Side-chain swaps in a nanobody modelled against HypA

The target was the hydrogenase maturation factor HypA.

Target sequence: MHELTIAENIKKTIEEVLKDKKAVVTRINLRVGKLRAVVPEALIFCFKFVAEGSSMENAELKIQEIPVKGICKKCDRDFVIDEPLFICPFCGSNHVELLSGRELEIESIEIEEG

Starting nanobody, numbered sequentially along the chain: QVQLQESGGGLVQAGGSLRLSCAASGSIGDLYMMTWYRQAPGKQREWVATMNSGGVIRYASSVEGRFTLSRDNAKNTVYLQMNSLKPEDTAVYYCNLKTPSGDYWGQGTQVTVSS

In silico complex, binder last:
């Protein structure tokens, strides 16, 4: 369900960008933060389902997973967050601001015009 | 490995009905989509309808309201009920199964709709 909704929104967004163009989409490059809890294989499969019969039906969906990164507001060091708790591994502070990990973006699309 | 067997094609008068079946042998797992395509002589293969493993169904506009996808409880056989058939529905109908590990095709079944 989560991946199906994301796939539907990706298709809709690309359709709005392309509108009246006679174009076949060949690749869709996504940036997906790990905090989105998206299973890449499931998203790819859901996208194949929603794309049938459209200009995107043969498009290759490429997913770049973006790690969760934070910055400690006490010691100003940045780090990859691998644990469920946002605690600075250098000073132990719990004042951590997120730098990345919530992305859900279409970075680019590649097309062939007819 | 998965093998697909279509059945149910034949000759029918315009306005008539046919039910196609696609039976899968082997293990298909919990994540898949099953699609019917059709191809008339000299034409490109056309998407007809698809069902995902969750039971969500999409139809091509040319068949919506006339064709119905369904599956049995075993999840290894899907059916395409084709009603109000027209001569332009004449084609070889292919069953396609996509899984994360594979993309499988049946051999096709001929549907001929006479006027």
């Amino acid at each position: 369900m989560h991946e199906l909704t994301i796939a539907e929104n990706i298709k809709k967004t690309i359709e709005e960008v392309l509108k009246d163009k006679k174009a076949v989409v060949t690749r869709i490059n996504l940036r997906v933060g790990k905090l989105r809890a998206v299973v890449p294989e499931a998203l790819i499969f859901c996208f194949k389902f929603v794309a049938e019969g459209s200009s995107m039906e043969n498009a290759e969906l490429k997913i770049q997973e973006i790690p969760v990164k934070g910055i400690c507001k006490k010691c100003d060091r940045d780090f990859v967050i691998d644990e469920p708790l946002f605690i600075c591994p250098f000073c132990g502070s719990n004042h951590v601001e997120l730098l990345s990990g919530r992305e859900l973006e279409i970075e680019s699309i590649e097309i062939e015009e007819g | 490995q998965v093998q697909l067997q279509e059945s149910g094609g034949g000759l029918v008068q315009a306005g008539g009905s046919l039910r196609l079946s696609c039976a899968a042998s082997g293990s298909i797992g919990d994540l898949y989509m099953m699609t019917w395509y059709r191809q008339a002589p000299g034409k490109q293969r056309e998407w007809v309808a698809t069902m995902n493993s969750g039971g969500v169904i999409r139809y091509a506009s040319s068949v919506e309201g006339r064709f119905t996808l369904s599956r049995d409880n075993a999840k290894n056989t899907v059916y395409l009920q084709m009603n109000s058939l027209k001569p332009e529905d004449t084609a070889v109908y292919y069953c396609n199964l996509k899984t994360p590990s594979g993309d499988y095709w049946g051999q096709g079944t001929q549907v001929t709709v006479s006027s």

All structures and binding effects described here came from computation rather than measurement.

The first mutant changed the nanobody's isoleucine 57 to tyrosine, lysine 98 to glutamate and threonine 99 to arginine, and was flagged for a large predicted loss of affinity. In CDR3, Lys98 had rested against the target's Phe45, which Thr99 only grazed; Ile57 in CDR2 had just brushed the target's Phe49. The mutant could not be placed reliably. Glu98 may have been repelled by the target's Glu52, but no swap was tested alone.

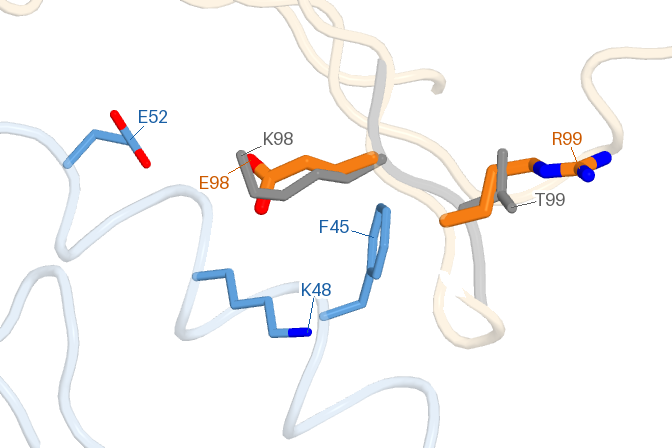
Lysine 98 to glutamate and threonine 99 to arginine, overlaid on the earlier pose near target Phe45, Lys48 and Glu52, with old side chains gray, new ones orange and target residues blue. Here and below, any dashes link polar atoms that lie close in one sampled model; the text follows the consensus of the predictions, so the two can differ.

The mutant changing threonine 50 to serine was predicted to be a stronger binder than the starting design. This CDR2 position lay against the target's Phe49 both before and after, while the nanobody's framework Tyr37, hydrogen-bonded to the target's Glu52 from the start, now also packed against it. Removing a methyl group may have let the surfaces settle together. This mutant became the current lead.

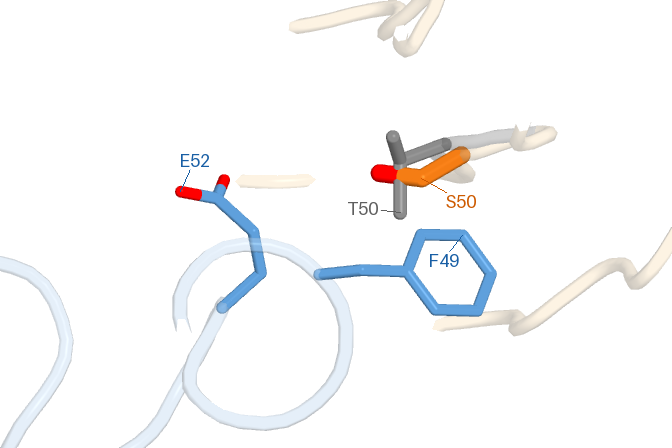
Threonine 50 to serine beside target Phe49 and Glu52.

Against the current lead, swapping proline 100 to leucine gave what was probably a much weaker binder in the model. Pro100, in CDR3, had sat on the target's Phe45, and the leucine mutant found no dependable pose. Proline restricts the backbone, so the loop may have lost a shape it needed in this sequence.

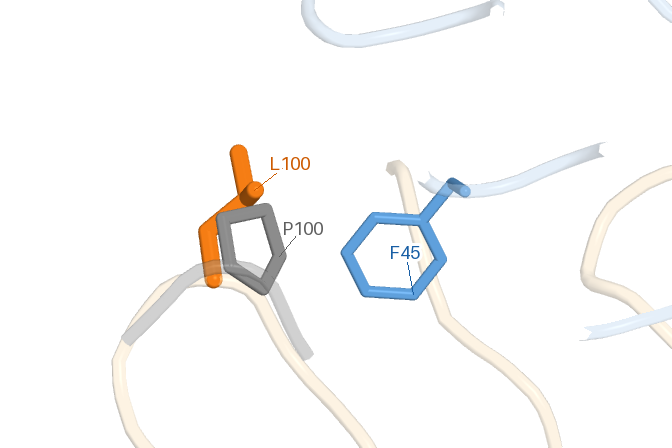
Proline 100 to leucine, overlaid on the earlier pose near target Phe45.

A mutant combining valine 56 to isoleucine, arginine 58 to lysine and proline 100 to tryptophan was expected to bind far less tightly than the current lead. Val56 had touched the target's Leu4 and Phe49, and Pro100 its Phe45. Arg58, in CDR2, had hydrogen-bonded to the target backbone at Phe49, Val50 and Glu52 while lying against Phe49 and Val50. Lysine keeps the charge but lacks arginine's broad hydrogen-bonding group, which could partly explain why no credible complex emerged.

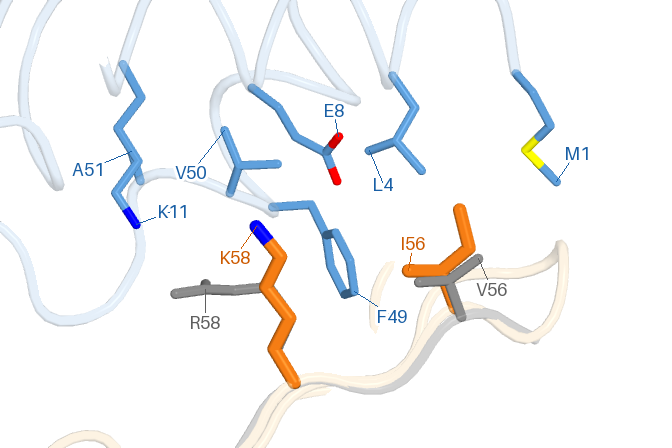
Arginine 58 to lysine and valine 56 to isoleucine, overlaid on the earlier pose near target Leu4, Lys11, Phe49 and Val50.

Swapping arginine 58 to serine alone was flagged for a large predicted drop in affinity, and left the pose uncertain. Serine removed a positive charge from beside the target's Lys11, but is probably too short to reproduce the backbone hydrogen bonds or the packing on the target's Phe49 and Val50. Those interactions apparently outweighed any repulsion.

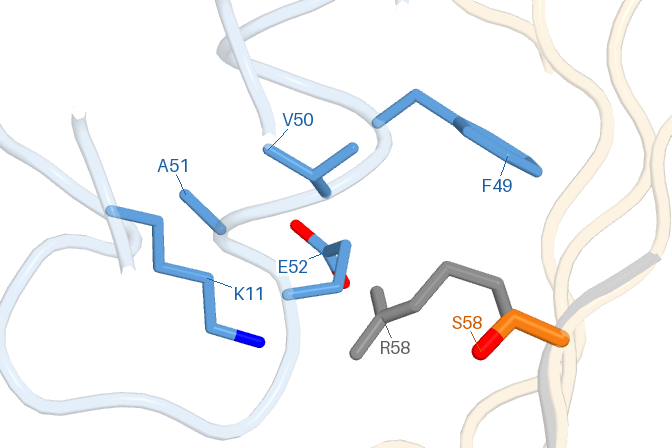
Arginine 58 to serine, overlaid on the earlier pose near target Lys11, Phe49, Val50 and Glu52.

The lysine 98 to arginine mutant was computed to be a weaker binder than the current lead. Arg98 packed against the target's Phe45, which lysine only skimmed in this lead, but the nanobody's Met33 lost contact with the target's Glu52. The bulkier side chain may have bought one contact at the expense of another.

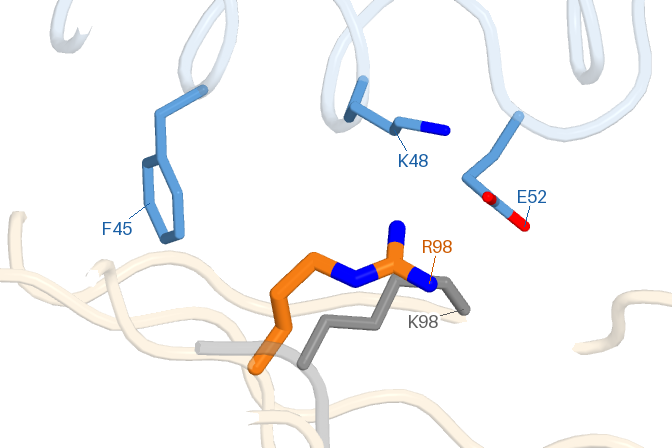
Lysine 98 to arginine among target Phe45, Lys48 and Glu52.

Relative to the current lead, a mutant with leucine 31 to tyrosine, asparagine 52 to serine and valine 56 to methionine was predicted to be much the weaker binder. Leu31 in CDR1 had covered the target's Phe45, while Asn52 and Val56 in CDR2 had met its Phe49, with Val56 also reaching Leu4. The packing on both aromatic rings was altered at once, and without a trustworthy pose the loss could not be traced to one swap.

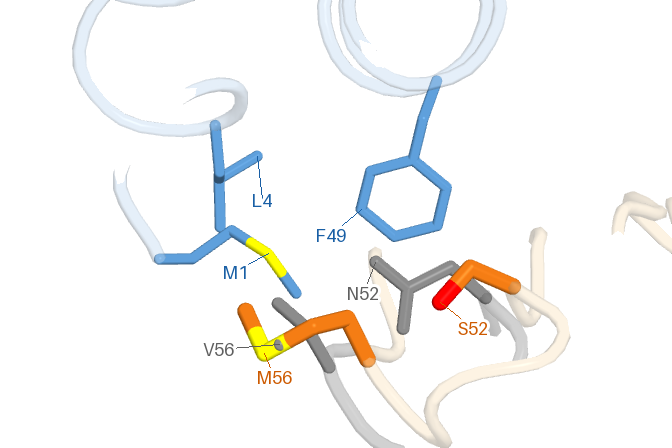
Valine 56 to methionine and asparagine 52 to serine near target Met1, Leu4 and Phe49.

Changing tyrosine 32 to tryptophan, threonine 99 to isoleucine and proline 100 to aspartate was expected to loosen binding greatly. Pro100 had rested on the target's Phe45, which the other two residues only brushed. No convincing pose was found. A carboxylate is a poor partner for a phenyl ring, making Asp100 a plausible but unproven cause.

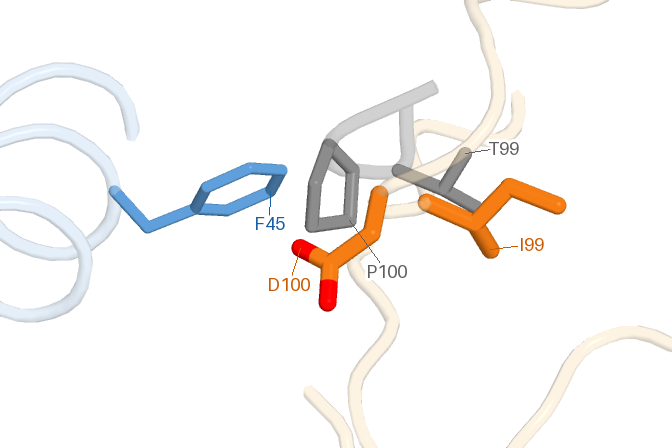
Proline 100 to aspartate and threonine 99 to isoleucine, overlaid on the earlier pose near target Phe45.

Leucine 31 to methionine was flagged for a predicted gain in affinity. Met31 kept the contact that leucine had made with the target's Phe45 and added one with Ala42, a turn away on the same helix. Its longer, unbranched chain probably followed this hydrophobic patch more closely. The mutant, carrying Ser50 and Met31, became the current lead.

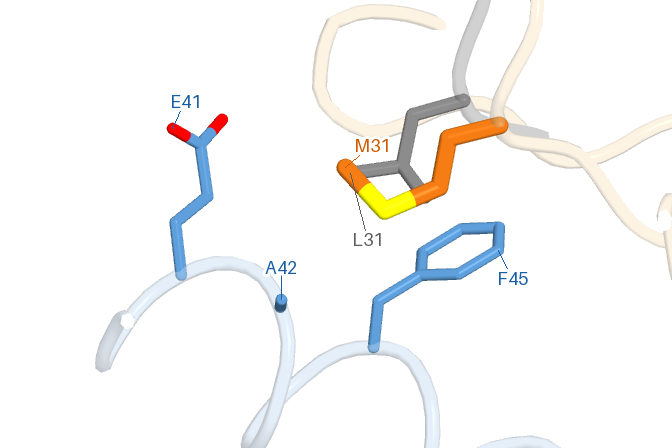
Leucine 31 to methionine beside target Glu41, Ala42 and Phe45.

The asparagine 52 to tyrosine mutant was about the same as the current lead in predicted binding. Asparagine had lain against the target's Phe49, and the tyrosine ring reached Leu4, Phe45 and Cys46 as well. The contacts did not explain why this wider coverage brought no benefit, and Asn52 stayed.

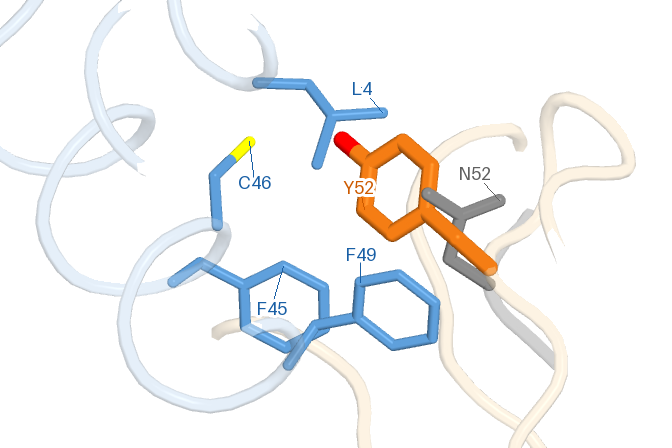
Asparagine 52 to tyrosine among target Leu4, Phe45, Cys46 and Phe49.

Proline 100 to leucine, now made alongside Met31, gave a mutant modelled as far weaker in binding than the current lead. Pro100 had been resting on the target's Glu41 in this lead, whereas Leu100 lay against Phe45 instead. Leucine ordinarily suits an aromatic neighbour, so the loss may have reflected the vacated Glu41 contact or a changed loop shape.

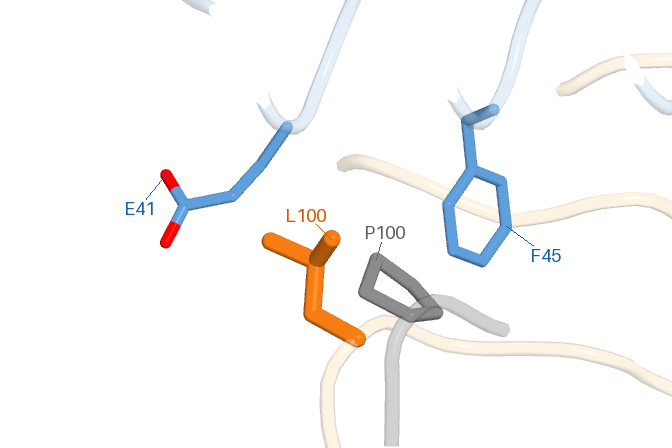
Proline 100 to leucine near target Glu41 and Phe45.

A mutant with serine 50 to aspartate, asparagine 52 to phenylalanine and proline 100 to tyrosine was expected to bind much less tightly than the current lead. Ser50 and Asn52 had contacted the target's Phe49, and Pro100 its Glu41; the new complex could not be modelled with confidence. Asp50 would put a negative charge against a hydrophobic ring and near the target's Glu52, although either aromatic swap could have contributed.

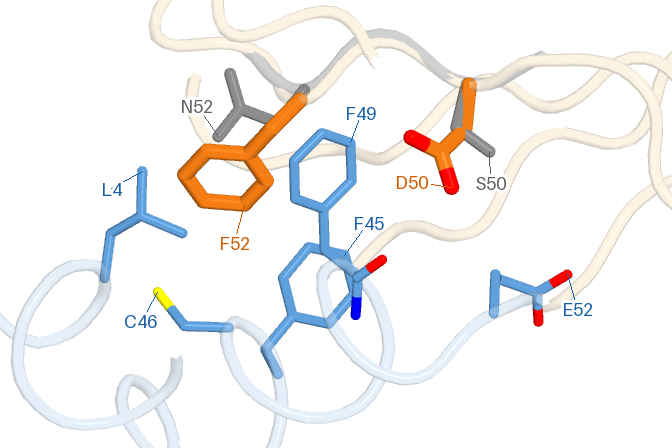
Asparagine 52 to phenylalanine and serine 50 to aspartate, overlaid on the earlier pose near target Phe45, Phe49 and Glu52.

Methionine 33 to tyrosine, glycine 54 to glutamate and proline 100 to leucine were together flagged for a predicted affinity gain. In CDR1, Tyr33 kept methionine's contacts with the target's Phe45, Lys48 and Phe49, and also packed against and hydrogen-bonded to its Glu52. The nanobody's Lys98 formed a salt bridge with that same glutamate. In CDR2, Glu54 reached the target's Met1, where glycine had made no lasting contact.

Leu100 now held proline's contact with the target's Glu41 as well as touching Phe45. Since this swap had twice fared badly alone, its effect seemed to depend on the accompanying changes. No single swap could be credited, and all three passed into the current lead.

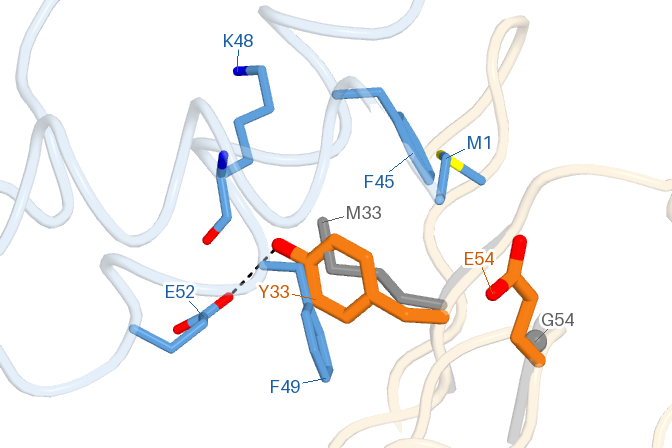
Methionine 33 to tyrosine and glycine 54 to glutamate with target Met1, Phe45, Lys48, Phe49 and Glu52.

The methionine 51 to serine mutant was predicted to bind much like the current lead. Both residues only grazed the target's Phe49, suggesting that this CDR2 side chain contributed little to the interface. Met51 was retained.

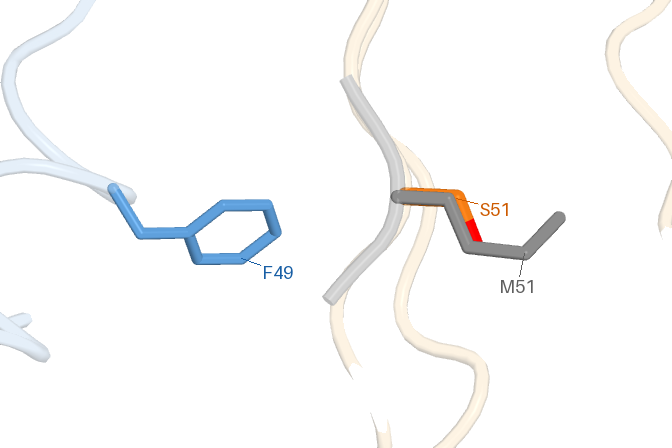
Methionine 51 to serine near target Phe49.

Compared with the current lead, a mutant with tyrosine 32 to lysine, asparagine 52 to aspartate and arginine 58 to leucine was computed to be by far the weaker binder, and had no reliable pose. Tyr32 had skimmed the target's Phe45 and Asn52 had rested on its Phe49. Leucine's side chain cannot make the hydrogen bonds Arg58 had made to the target backbone. That fitted the earlier losses at this position, though the two new charges may also have mattered.

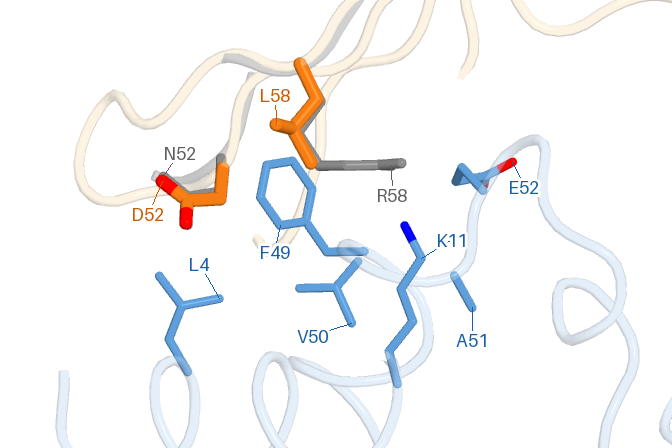
Arginine 58 to leucine and asparagine 52 to aspartate, overlaid on the earlier pose near target Lys11, Phe49, Val50 and Glu52.

The threonine 99 to methionine mutant was expected to bind about as well as the current lead. The longer side chain remained at the fringe of the target's Phe45, so its extra hydrophobic surface apparently went unused. The swap was not kept.

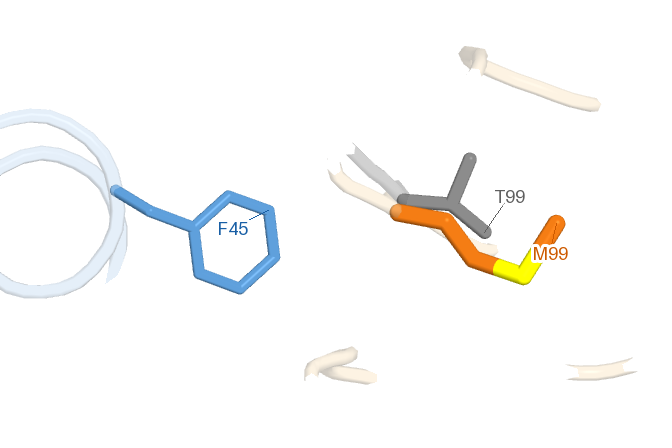
Threonine 99 to methionine near target Phe45.

Tyrosine 32 to asparagine was flagged as making little difference to predicted affinity. Either residue made only glancing contact with the target's Phe45, implying that binding did not depend on an aromatic ring at this CDR1 position. The lead kept Tyr32.

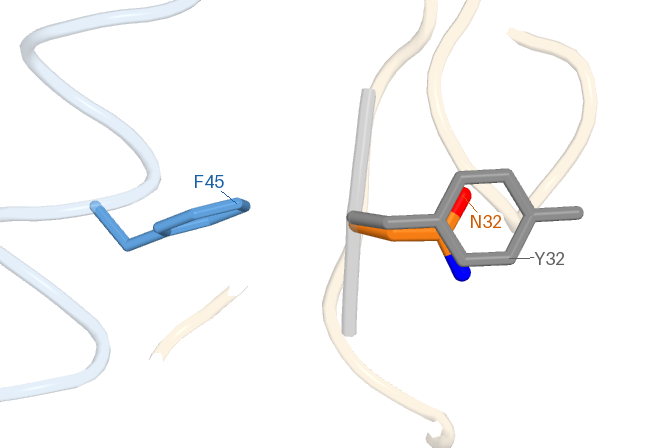
Tyrosine 32 to asparagine near target Phe45.

The mutant combining tyrosine 33 to phenylalanine, serine 50 to threonine and asparagine 52 to leucine was predicted to be a weaker binder than the current lead. Phe33 preserved tyrosine's packing but, lacking the hydroxyl, lost the hydrogen bond to the target's Glu52. Thr50 and Leu52 stayed on the target's Phe49 and added contacts with its Glu52 and Leu4, respectively, while the nanobody's Lys98 came off Phe45. The missing hydrogen bond and the reversal of the earlier serine swap were both plausible causes.

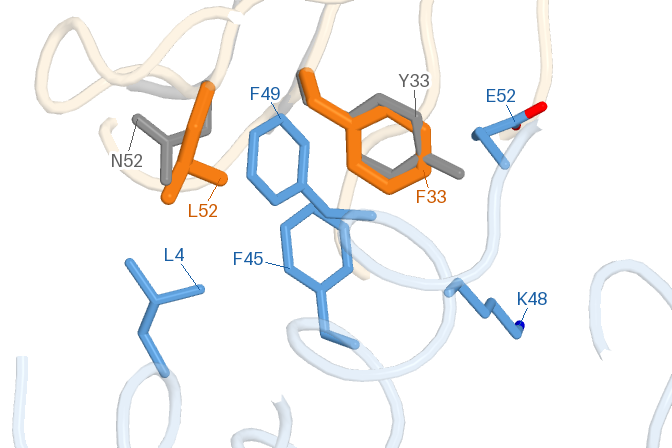
Tyrosine 33 to phenylalanine and asparagine 52 to leucine with target Leu4, Phe45, Phe49 and Glu52.

The best design therefore carried Met31, Tyr33, Ser50, Glu54 and Leu100. It was predicted to bind far better than the starting nanobody, with a confidently modelled interface.

Final sequence: QVQLQESGGGLVQAGGSLRLSCAASGSIGDMYYMTWYRQAPGKQREWVASMNSEGVIRYASSVEGRFTLSRDNAKNTVYLQMNSLKPEDTAVYYCNLKTLSGDYWGQGTQVTVSS

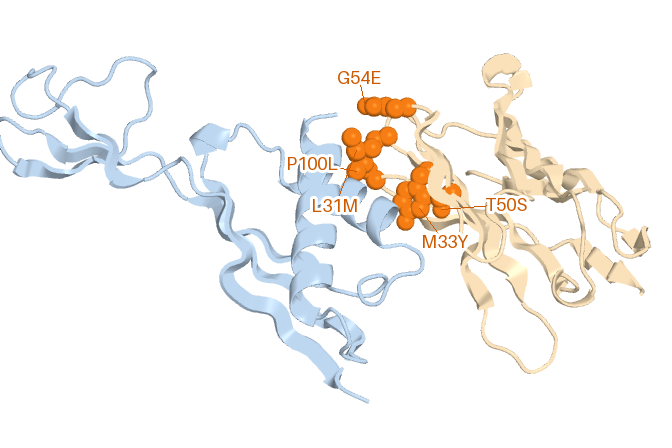
The final complex, with the target pale blue, the nanobody pale orange and the side chains that differ from the start shown as orange spheres.

Overall, the predictions favored a binder that covered HypA's helical Phe45 and Phe49 and supplied polar partners to the adjoining Glu52. Around Phe45, they favored a flexible methionine at nanobody position 31, and lysine over arginine at 98. Against Phe49, they preferred a small serine at 50, flanked by the original Asn52 and Val56. In the best design, the target's Glu52 received hydrogen bonds from Tyr33 and Tyr37 and a salt bridge from Lys98, with the framework Trp47 packed alongside. Arginine at 58 appeared especially important for gripping the target backbone, as every mutant lacking it fared far worse.

The predictions argued against replacing that arginine or introducing leucine at 100 without the accompanying swaps at 33 and 54. Acidic residues facing the two phenylalanines also looked unfavorable, though they were only tested in combinations. Single swaps at the peripheral nanobody positions 32, 51 and 99 changed little, and tyrosine at 52 showed that touching more of the target did not in itself improve predicted binding.